# Substitutions in a minibinder against a MarR family regulator

The target is a MarR family transcriptional regulator from Burkholderia lata: MFRREIGISRRDWRILAFVGQFPELNLTRLAELTELDTVVASRCVTQLVQRGLLDNTRQPTNKRVSALRLTEPGKVVYEQARMAGRQYNVEFAACLTDEEARQLETLMGKLEARAEELTQRQIELSRGVEGDSGDE

The starting design is a 74-residue minibinder: VNAKIFKLFKEVLKFLRYLLRYVRAKNKYERVKKEVEEGGSTEDKEKELERLEIEMEYLSDKMDKAYTKILALL

The two are predicted to dock like this:
């Protein structure tokens, strides 16, 4: 969908999205935020710079520090992808009335809270329960 | 234990919840905008449109972040 209409891959979209949301990221921080392998992130950034969508500029006062930013063409591509995705998501949800959407949101909120609760219990059980097991 | 699957499920629920809120905000925005076009603007309606624009941008950013996190967990 985004890839065919706008000419960027899903991975490229992720990188542009993070750079657009967090201006002046360095490559290390970008790799952390995207949870990409640093080598993969570096190659993607290099390709996007070569395409004129990103700029990777060394800081004048410390050349070991660089900052990623969207170029003007990069901003255009990023916003086009956001608009296309937003339109798709609106069309996807259009089968619901406002009341159905409100009710579904509420029900999903209950599930989200339960998933968080169960996640915490599994973490605690993995660490052992010496202090908690004493009150059965 | 498979904590990664619960994290993935939680992010999917976040994405969908933000989407549902976004669609409701968008529907209200379109109704208020239509009222302005048909019946003229008031200060209250202009403030509501601005509030809804800010809310929709916030929700869209949250959806983007949740979507990116989902992809990272796959």
């Amino acid at each position: 969908m985004f890839r065919r209409e706008i000419g960027i891959s899903r991975r490229d979209w992720r990188i542009l999205a993070f750079v657009g949301q967090f201006p002046e990221l360095n490559l290390t921080r970008l790799a952390e935020l995207t949870e990409l392998d640093t080598v993969v992130a570096s190659r993607c950034v290099t390709q996007l710079v070569q395409r004129g969508l990103l700029d990777n500029t060394r800081q004048p006062t410390n050349k070991r520090v660089s900052a990623l930013r969207l170029t003007e063409p990069g901003k255009v591509v990023y916003e086009q992808a956001r608009m296309a995705g937003r339109q798709y998501n609106v069309e996807f949800a259009a089968c619901l009335t406002d009341e159905e959407a409100r009710q579904l949101e509420t029900l999903m909120g209950k599930l989200e809270a339960r998933a968080e609760e169960l996640t915490q219990r599994q973490i605690e059980l993995s660490r052992g329960v010496e202090g908690d097991s004493g009150d059965e | 234990v498979n904590a990664k699957i619960f994290k993935l499920f939680k992010e999917v629920l976040k994405f969908l919840r933000y989407l549902l809120r976004y669609v409701r905000a968008k529907n209200k925005y379109e109704r208020v905008k239509k009222e302005v076009e048909e019946g003229g603007s008031t200060e209250d309606k202009e403030k509501e449109l601005e509030r809804l624009e800010i809310e929709m941008e916030y929700l869209s950013d949250k959806m983007d972040k949740a979507y990116t996190k989902i992809l990272a967990l796959l």

The binder's first helix lies along a mostly helical stretch of the target, from Arg86 to Gln122, where nonpolar side chains mingle with acidic ones. Its second helix reaches target Trp13, Arg82 and Arg86. All structures and binding outcomes here are computed, not measured. Each round alters the template, meaning the best design so far.

## Round 1: Leu13→Tyr + Arg31→Phe

Binder Leu13 packs against target Met108, Leu111 and Glu112, while Arg31 forms a salt bridge with target Asp98. The modeled complex suggests that these substitutions loosen binding, so the template stays. Tyrosine gives up Met108, and phenylalanine finds no steady partner. Either loss could be responsible.

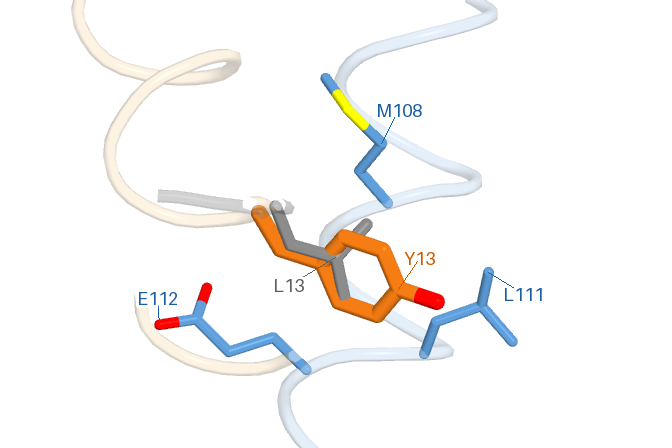
Leu13→Tyr beside target Met108, Leu111 and Glu112, with the old side chain gray, the new one orange and target residues blue. Each close-up shows one of several predicted models, with close polar atoms joined by dashes; the discussion ignores those that don't recur across predictions.

## Round 2: Lys26→Glu + Ser60→Lys

Binder Lys26 rests on target Val90, and Ser60 hydrogen-bonds to target Arg82 and Arg86. The variant is predicted to bind less favorably than the template and is dropped. The binder shifts, and although Glu26 pairs with Arg86, Lys60 brings positive charge close to Arg82, probably causing repulsion.

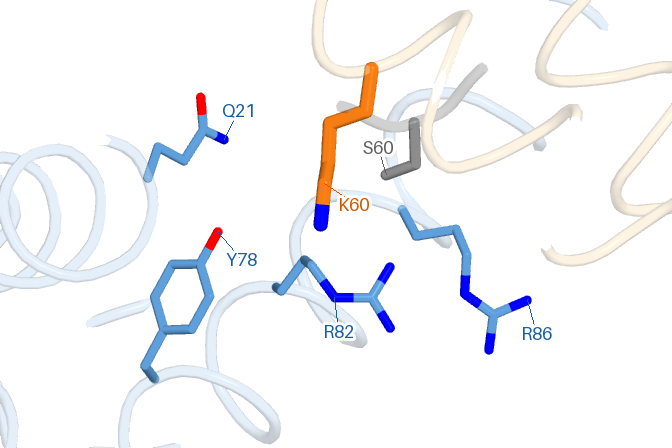
Ser60→Lys with target Tyr78, Arg82 and Arg86.

## Round 3: Val1→Ser + Ala3→Ile + Lys10→Arg

Binder Val1 contacts target Gln122, which Ala3 only grazes, and Lys10 pairs with target Glu116. The variant is predicted to associate more readily and becomes the template. Ser1 lets go, the larger Ile3 takes over Gln122, and Arg10 keeps the salt bridge. Better packing may explain the gain, though no substitution is tested alone.

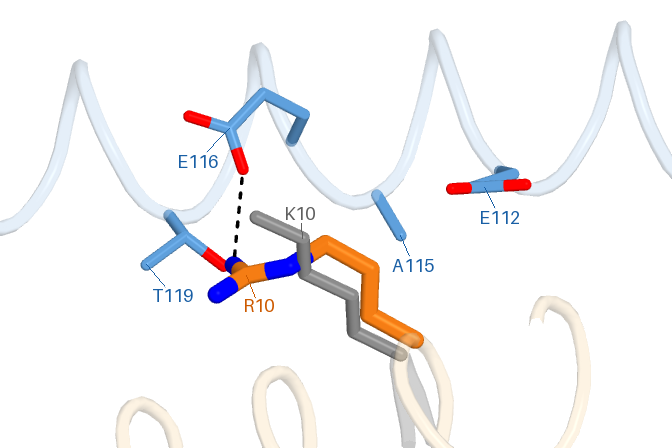
Lys10→Arg with target Glu112, Ala115 and Glu116.

## Round 4: Leu13→Phe + Thr68→Ile + Ala72→Lys

Binder Leu13 sits on target Met108, Leu111 and Glu112; Thr68 touches target Phe18; Ala72 skims target Leu33 and Glu35. In the model this mutant looks about level with the template, which stays. Ile68 adds target Ala17 and Gln21, but Phe13 loses Met108, and Lys72 packs on Leu33 near the like charge of target Arg29. Gains and losses may cancel.

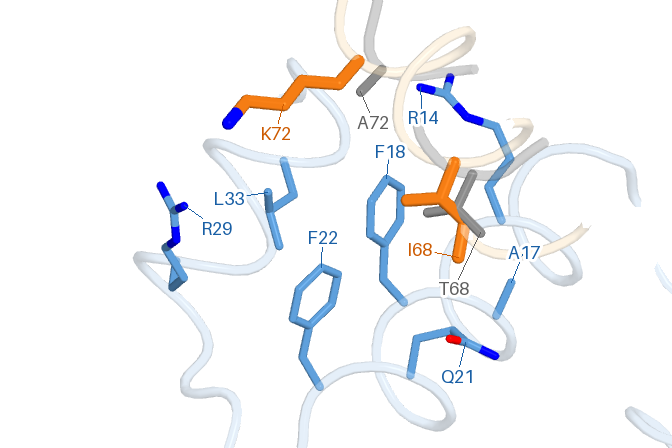
Thr68→Ile and Ala72→Lys with target Ala17, Phe18, Gln21, Arg29 and Leu33.

## Round 5: Asn27→Arg + Met63→Leu

Binder Asn27 hydrogen-bonds to target Asp98, and Met63 lies against target Arg86. The pair leaves predicted binding essentially where it was and is not kept. Leu63 preserves its contact, while Arg27 bridges to Asp98 and bonds to the target backbone at Ala94 and Leu96. Binder Arg17, however, loses its bonds to target Glu105, perhaps offsetting this.

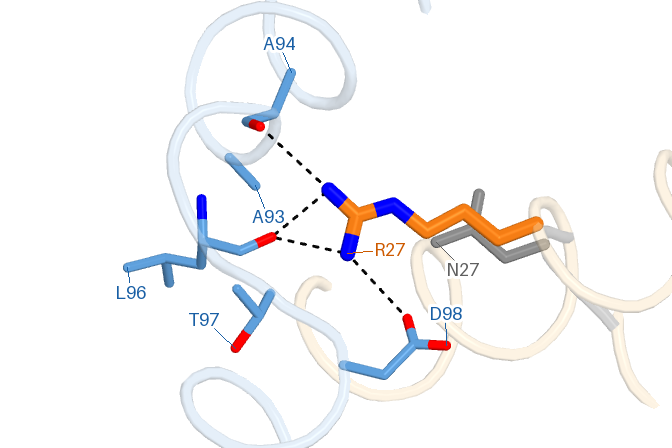
Asn27→Arg with target Ala94, Leu96 and Asp98.

## Round 6: Arg24→Val + Ser60→Asp + Thr68→Ile

Binder Arg24 lies across target Asp98, Ala101 and Arg102. Ser60 bonds to target Arg82 and Arg86, and Thr68 meets target Phe18. The modeled complex suggests tighter binding, and all three substitutions enter the template.

Asp60 forms salt bridges with both arginines, and Ile68 spreads over target Ala17, Phe18, Gln21 and Phe22. Val24 still touches Asp98 and Arg102 without placing positive charge beside the latter. Charge matching and broader nonpolar packing plausibly both contribute.

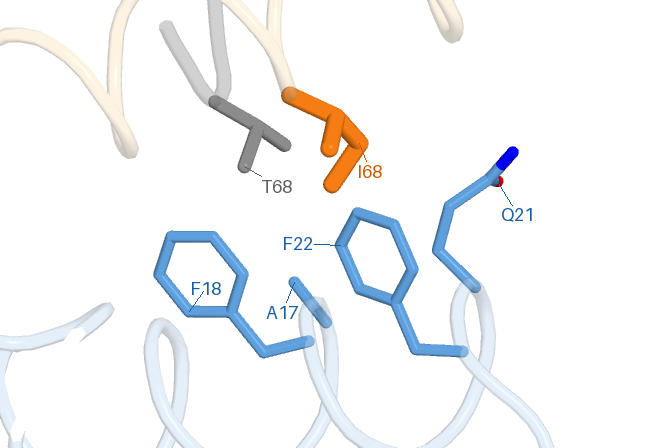
Thr68→Ile with target Ala17, Phe18, Gln21 and Phe22.

## Round 7: Leu20→Glu + Arg31→Lys

Binder Leu20 nestles against target Ala101, Leu104 and Glu105, and Arg31 pairs with target Asp98. The variant is computed to bind far less favorably and is discarded. No reliable bound arrangement emerges, so its contacts cannot be read. Arginine to lysine preserves charge, making the likelier cause a carboxylate placed in a largely nonpolar site beside Glu105.

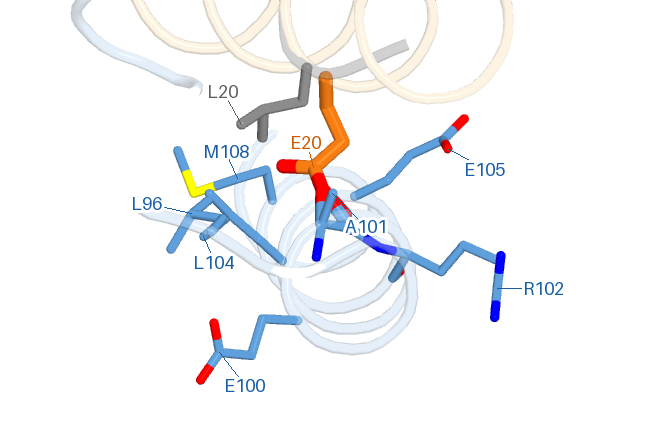
Leu20→Glu with target Ala101, Leu104 and Glu105.

## Round 8: Arg17→Leu + Val23→Ile

Binder Arg17 lies over target Met108 and Gly109, bridges to Glu105 and Glu112, and bonds to the Glu105 backbone. Val23 touches target Val90. The variant is expected to associate less readily, and the template stands. Leu17 retains the packing but cannot make the polar bonds, a likely cost on this acidic surface. Ile23 trades Val90 for target Ala93 and Ala101.

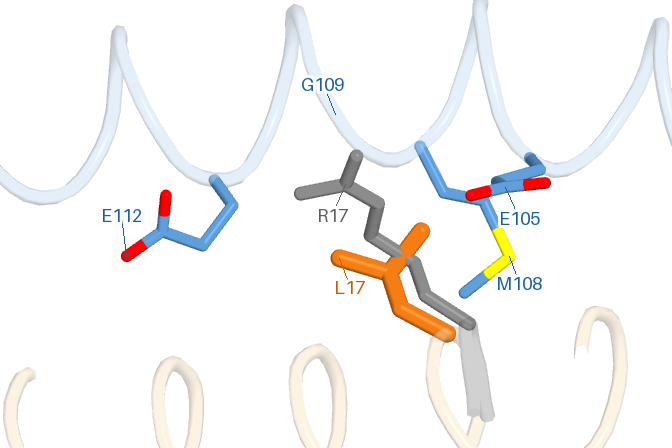
Arg17→Leu with target Glu105, Met108, Gly109 and Glu112.

## Round 9: Ile3→Val + Leu19→Lys + Val24→Ala

Binder Ile3 contacts target Gln122 and Ile123, Leu19 contacts target Asn89, and Val24 contacts target Asp98 and Arg102. The mutant looks like a large step backward in the model and is set aside. Val3 keeps its partners, Ala24 loses both, and the binder shifts. Lys19 bonds to Asn89 and reaches target Phe92, where partly burying a charge may be costly.

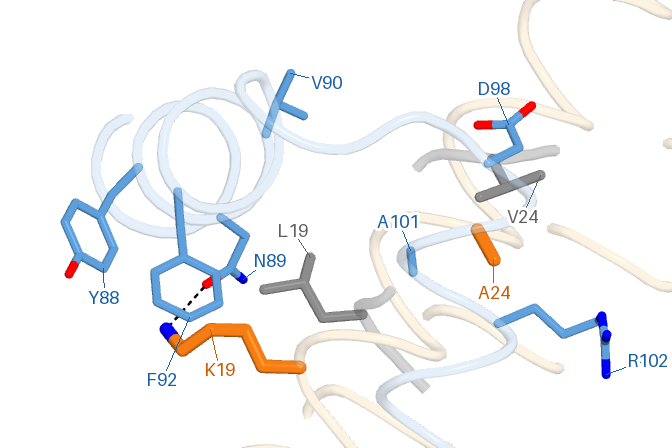
Leu19→Lys and Val24→Ala with target Asn89, Phe92, Asp98 and Arg102.

## Round 10: Phe15→Glu + Arg21→His + Asp60→Met

Binder Phe15 packs on target Asn89, Arg21 on target Glu105, and Asp60 pairs with target Arg82 and Arg86. These substitutions push predicted binding downward and are not retained. His21 gains a hydrogen bond to Glu105, but Glu15 disengages and Met60 merely leans on Arg86. The two salt bridges lost at position 60 probably matter.

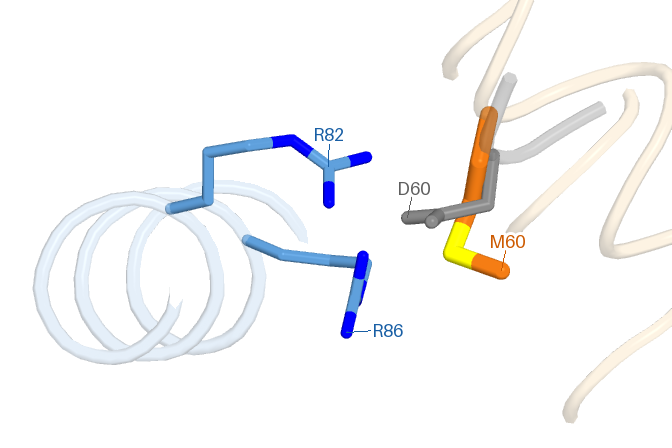
Asp60→Met with target Arg82 and Arg86.

## Round 11: Leu13→Glu + Leu20→Arg

These two binder leucines cover the target's nonpolar strip, including Ala101, Leu104, Met108 and Leu111. The modeled complex suggests much looser binding, so the template is unchanged. Glu13 loses Leu111 and approaches the like charge of target Glu112. Arg20 pairs with target Glu105 but loses Leu104 and crowds target Arg102. One new salt bridge apparently cannot repay the lost packing and the repulsion.

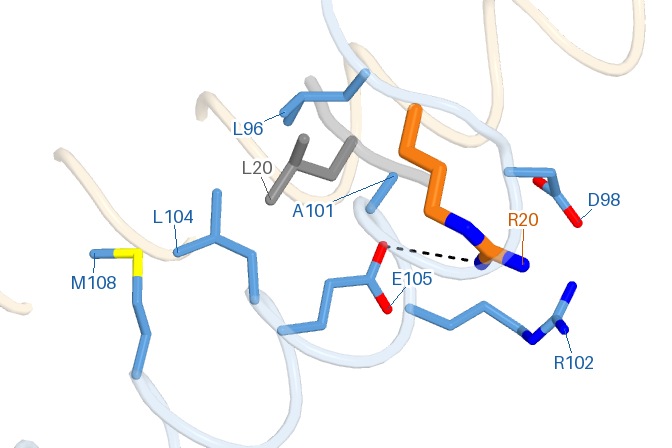
Leu20→Arg with target Ala101, Arg102, Leu104 and Glu105.

## Round 12: Ile3→Val + Leu19→Val + Tyr22→Glu

Binder Ile3 touches target Gln122 and Ile123, Leu19 touches target Asn89, and Tyr22 spans target Arg86 and Val90. Simulations predict less favorable binding for the variant, and it is dropped. Both valines keep their partners. Glu22 bonds to Arg86 and Asn89 but leaves Val90, while binder Phe15 and Met63 lose contacts. Thinner packing may outweigh the new polar bonds.

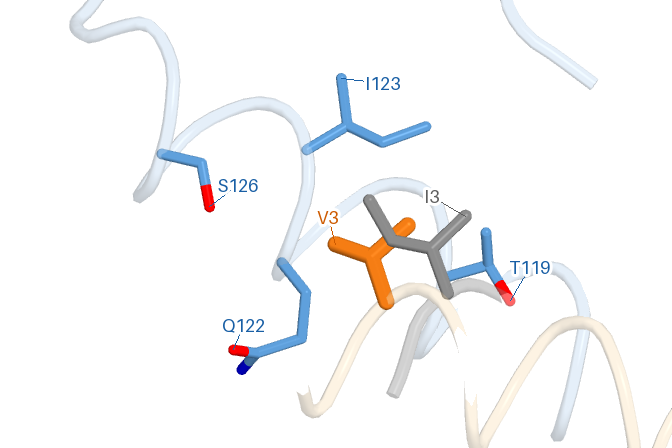
Ile3→Val with target Gln122 and Ile123.

## Round 13: Phe6→Tyr + Leu19→Lys + Leu71→Met

Binder Phe6 rests on target Leu118, Thr119 and Gln122, and Leu19 on target Asn89. Leu71 contacts target Arg14 and Phe18. The variant is predicted to associate far less readily and is discarded. Tyr6 loses Leu118, and Met71 trades Phe18 for target Trp13. As in round 9, Lys19 reaches target Phe92 while binder Phe15 and Tyr22 lose packing, which casts suspicion on the lysine.

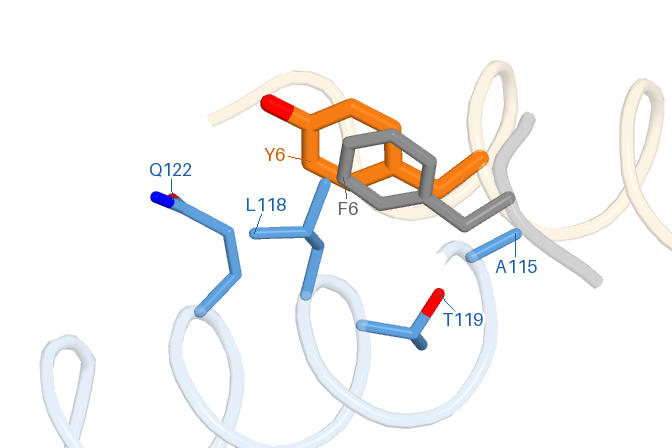
Phe6→Tyr with target Leu118, Thr119 and Gln122.

## Round 14: Arg10→Lys + Leu74→Thr

Binder Arg10 packs and pairs with target Glu116, while the terminal Leu74 only brushes target Glu35. The mutant looks like an improvement in the model and becomes the template. Lys10, the starting residue, keeps the salt bridge, and Thr74 just grazes target Arg14. The contacts do not explain the gain.

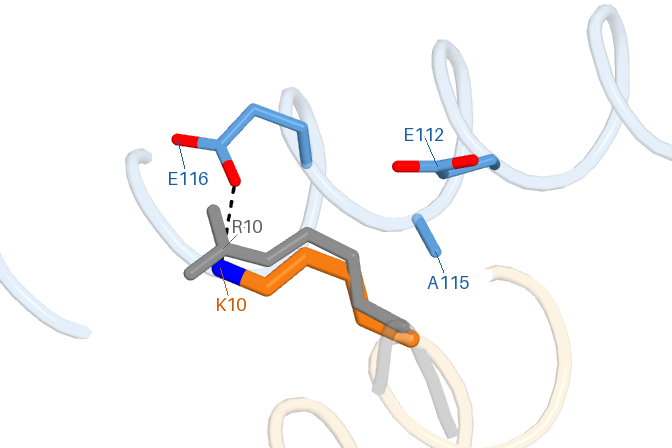
Arg10→Lys with target Glu112, Ala115 and Glu116.

## Round 15: Phe6→Tyr + Lys14→Arg + Lys26→Leu

Binder Phe6 now touches target Thr119 and Gln122, Lys14 touches target Glu112, and Lys26 touches target Val90. Predicted binding hardly moves, so the template stays. All those contacts survive, with Tyr6 adding target Leu118 and Arg14 of the binder adding a salt bridge to Glu112. These positions seem tolerant, which makes Tyr6 an unlikely cause of the drop in round 13.

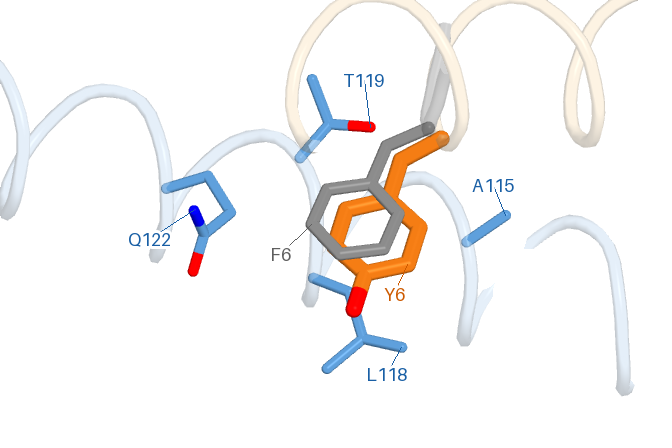
Phe6→Tyr with target Ala115, Leu118, Thr119 and Gln122.

## Round 16: Leu13→Asn + Leu20→Asn + Tyr67→Val

The two binder leucines cover the target strip from Ala101 to Glu112, and Tyr67 packs and hydrogen-bonds with target Trp13. The modeled complex suggests greatly loosened binding, and the variant is dropped. Asn13 holds only target Met108, bonding to its backbone; Asn20 holds only Ala101; Val67 loses Trp13. Even uncharged polar residues seem poor replacements on the strip, although the lost tyrosine may share the blame.

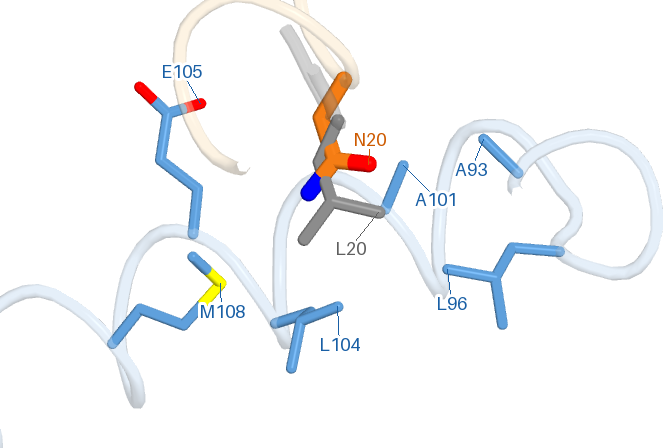
Leu20→Asn with target Ala101, Leu104 and Glu105.

## Round 17: Lys4→Leu + Leu13→Asn + Leu71→His

Binder Lys4 pairs with target Glu35, and Leu13 packs on target Met108, Leu111 and Glu112. Leu71 touches target Phe18 and bonds through its backbone to target Arg14. The variant is expected to bind less favorably and is not kept. Leu4 disengages, Asn13 again retains only Met108, and His71 leaves Phe18. The smaller drop than in round 16 hints that keeping Leu20 and Tyr67 limits the damage.

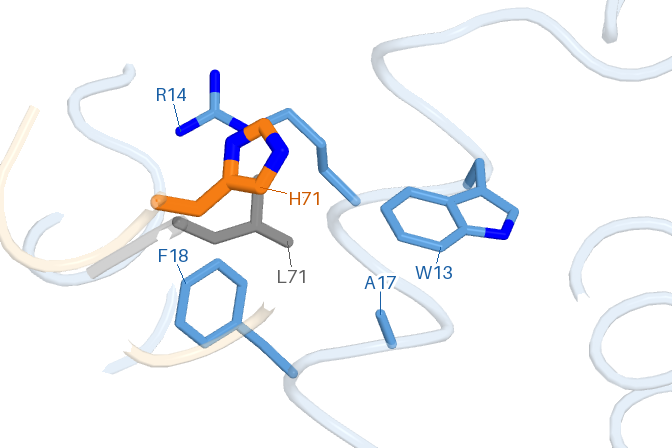
Leu71→His with target Trp13, Arg14 and Phe18.

## The final design

The best design is the template from round 14: SNIKIFKLFKEVLKFLRYLLRYVVAKNKYERVKKEVEEGGSTEDKEKELERLEIEMEYLDDKMDKAYIKILALT

It carries Val1→Ser + Ala3→Ile + Arg24→Val + Ser60→Asp + Thr68→Ile + Leu74→Thr. Its interface is modeled with confidence, and its predicted binding is far better than the starting design's.

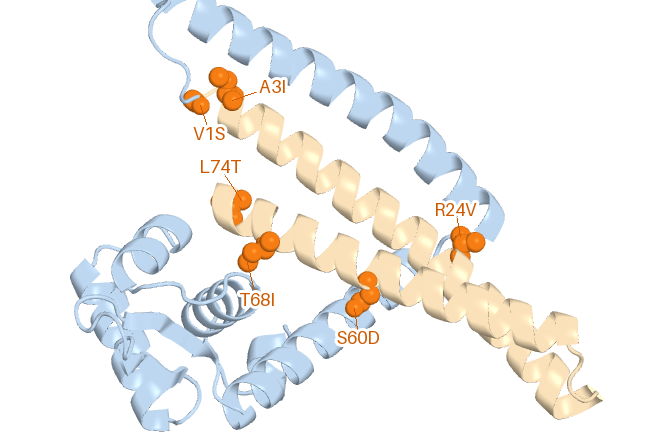
The whole final complex, with the target pale blue, the binder pale orange and side chains that differ from the start as orange spheres.

## What this target wants from a binder

Because substitutions came in groups, preferences at single positions are inferences. The predictions favor leucines at binder positions 13 and 20, covering target Ala101, Leu104, Met108 and Leu111. They also favor nonpolar or aromatic packing from binder Phe15, Leu19 and Tyr22 around target Asn89 and Val90. Binder Ile3 suits target Gln122 and Ile123, while Tyr67, Ile68 and Leu71 suit the target patch formed by Trp13, Phe18 and Phe22.

Around this packing, the predictions favor complementary charges: binder Arg17 between target Glu105 and Glu112, Lys10 beside target Glu116, Arg31 beside target Asp98, and Asp60 facing target Arg82 and Arg86.

They disfavor charged or small polar residues at binder positions 13 and 20, lysine at 19, and lysine or methionine at 60. An extra salt bridge or hydrogen bond seldom appears to compensate for lost packing.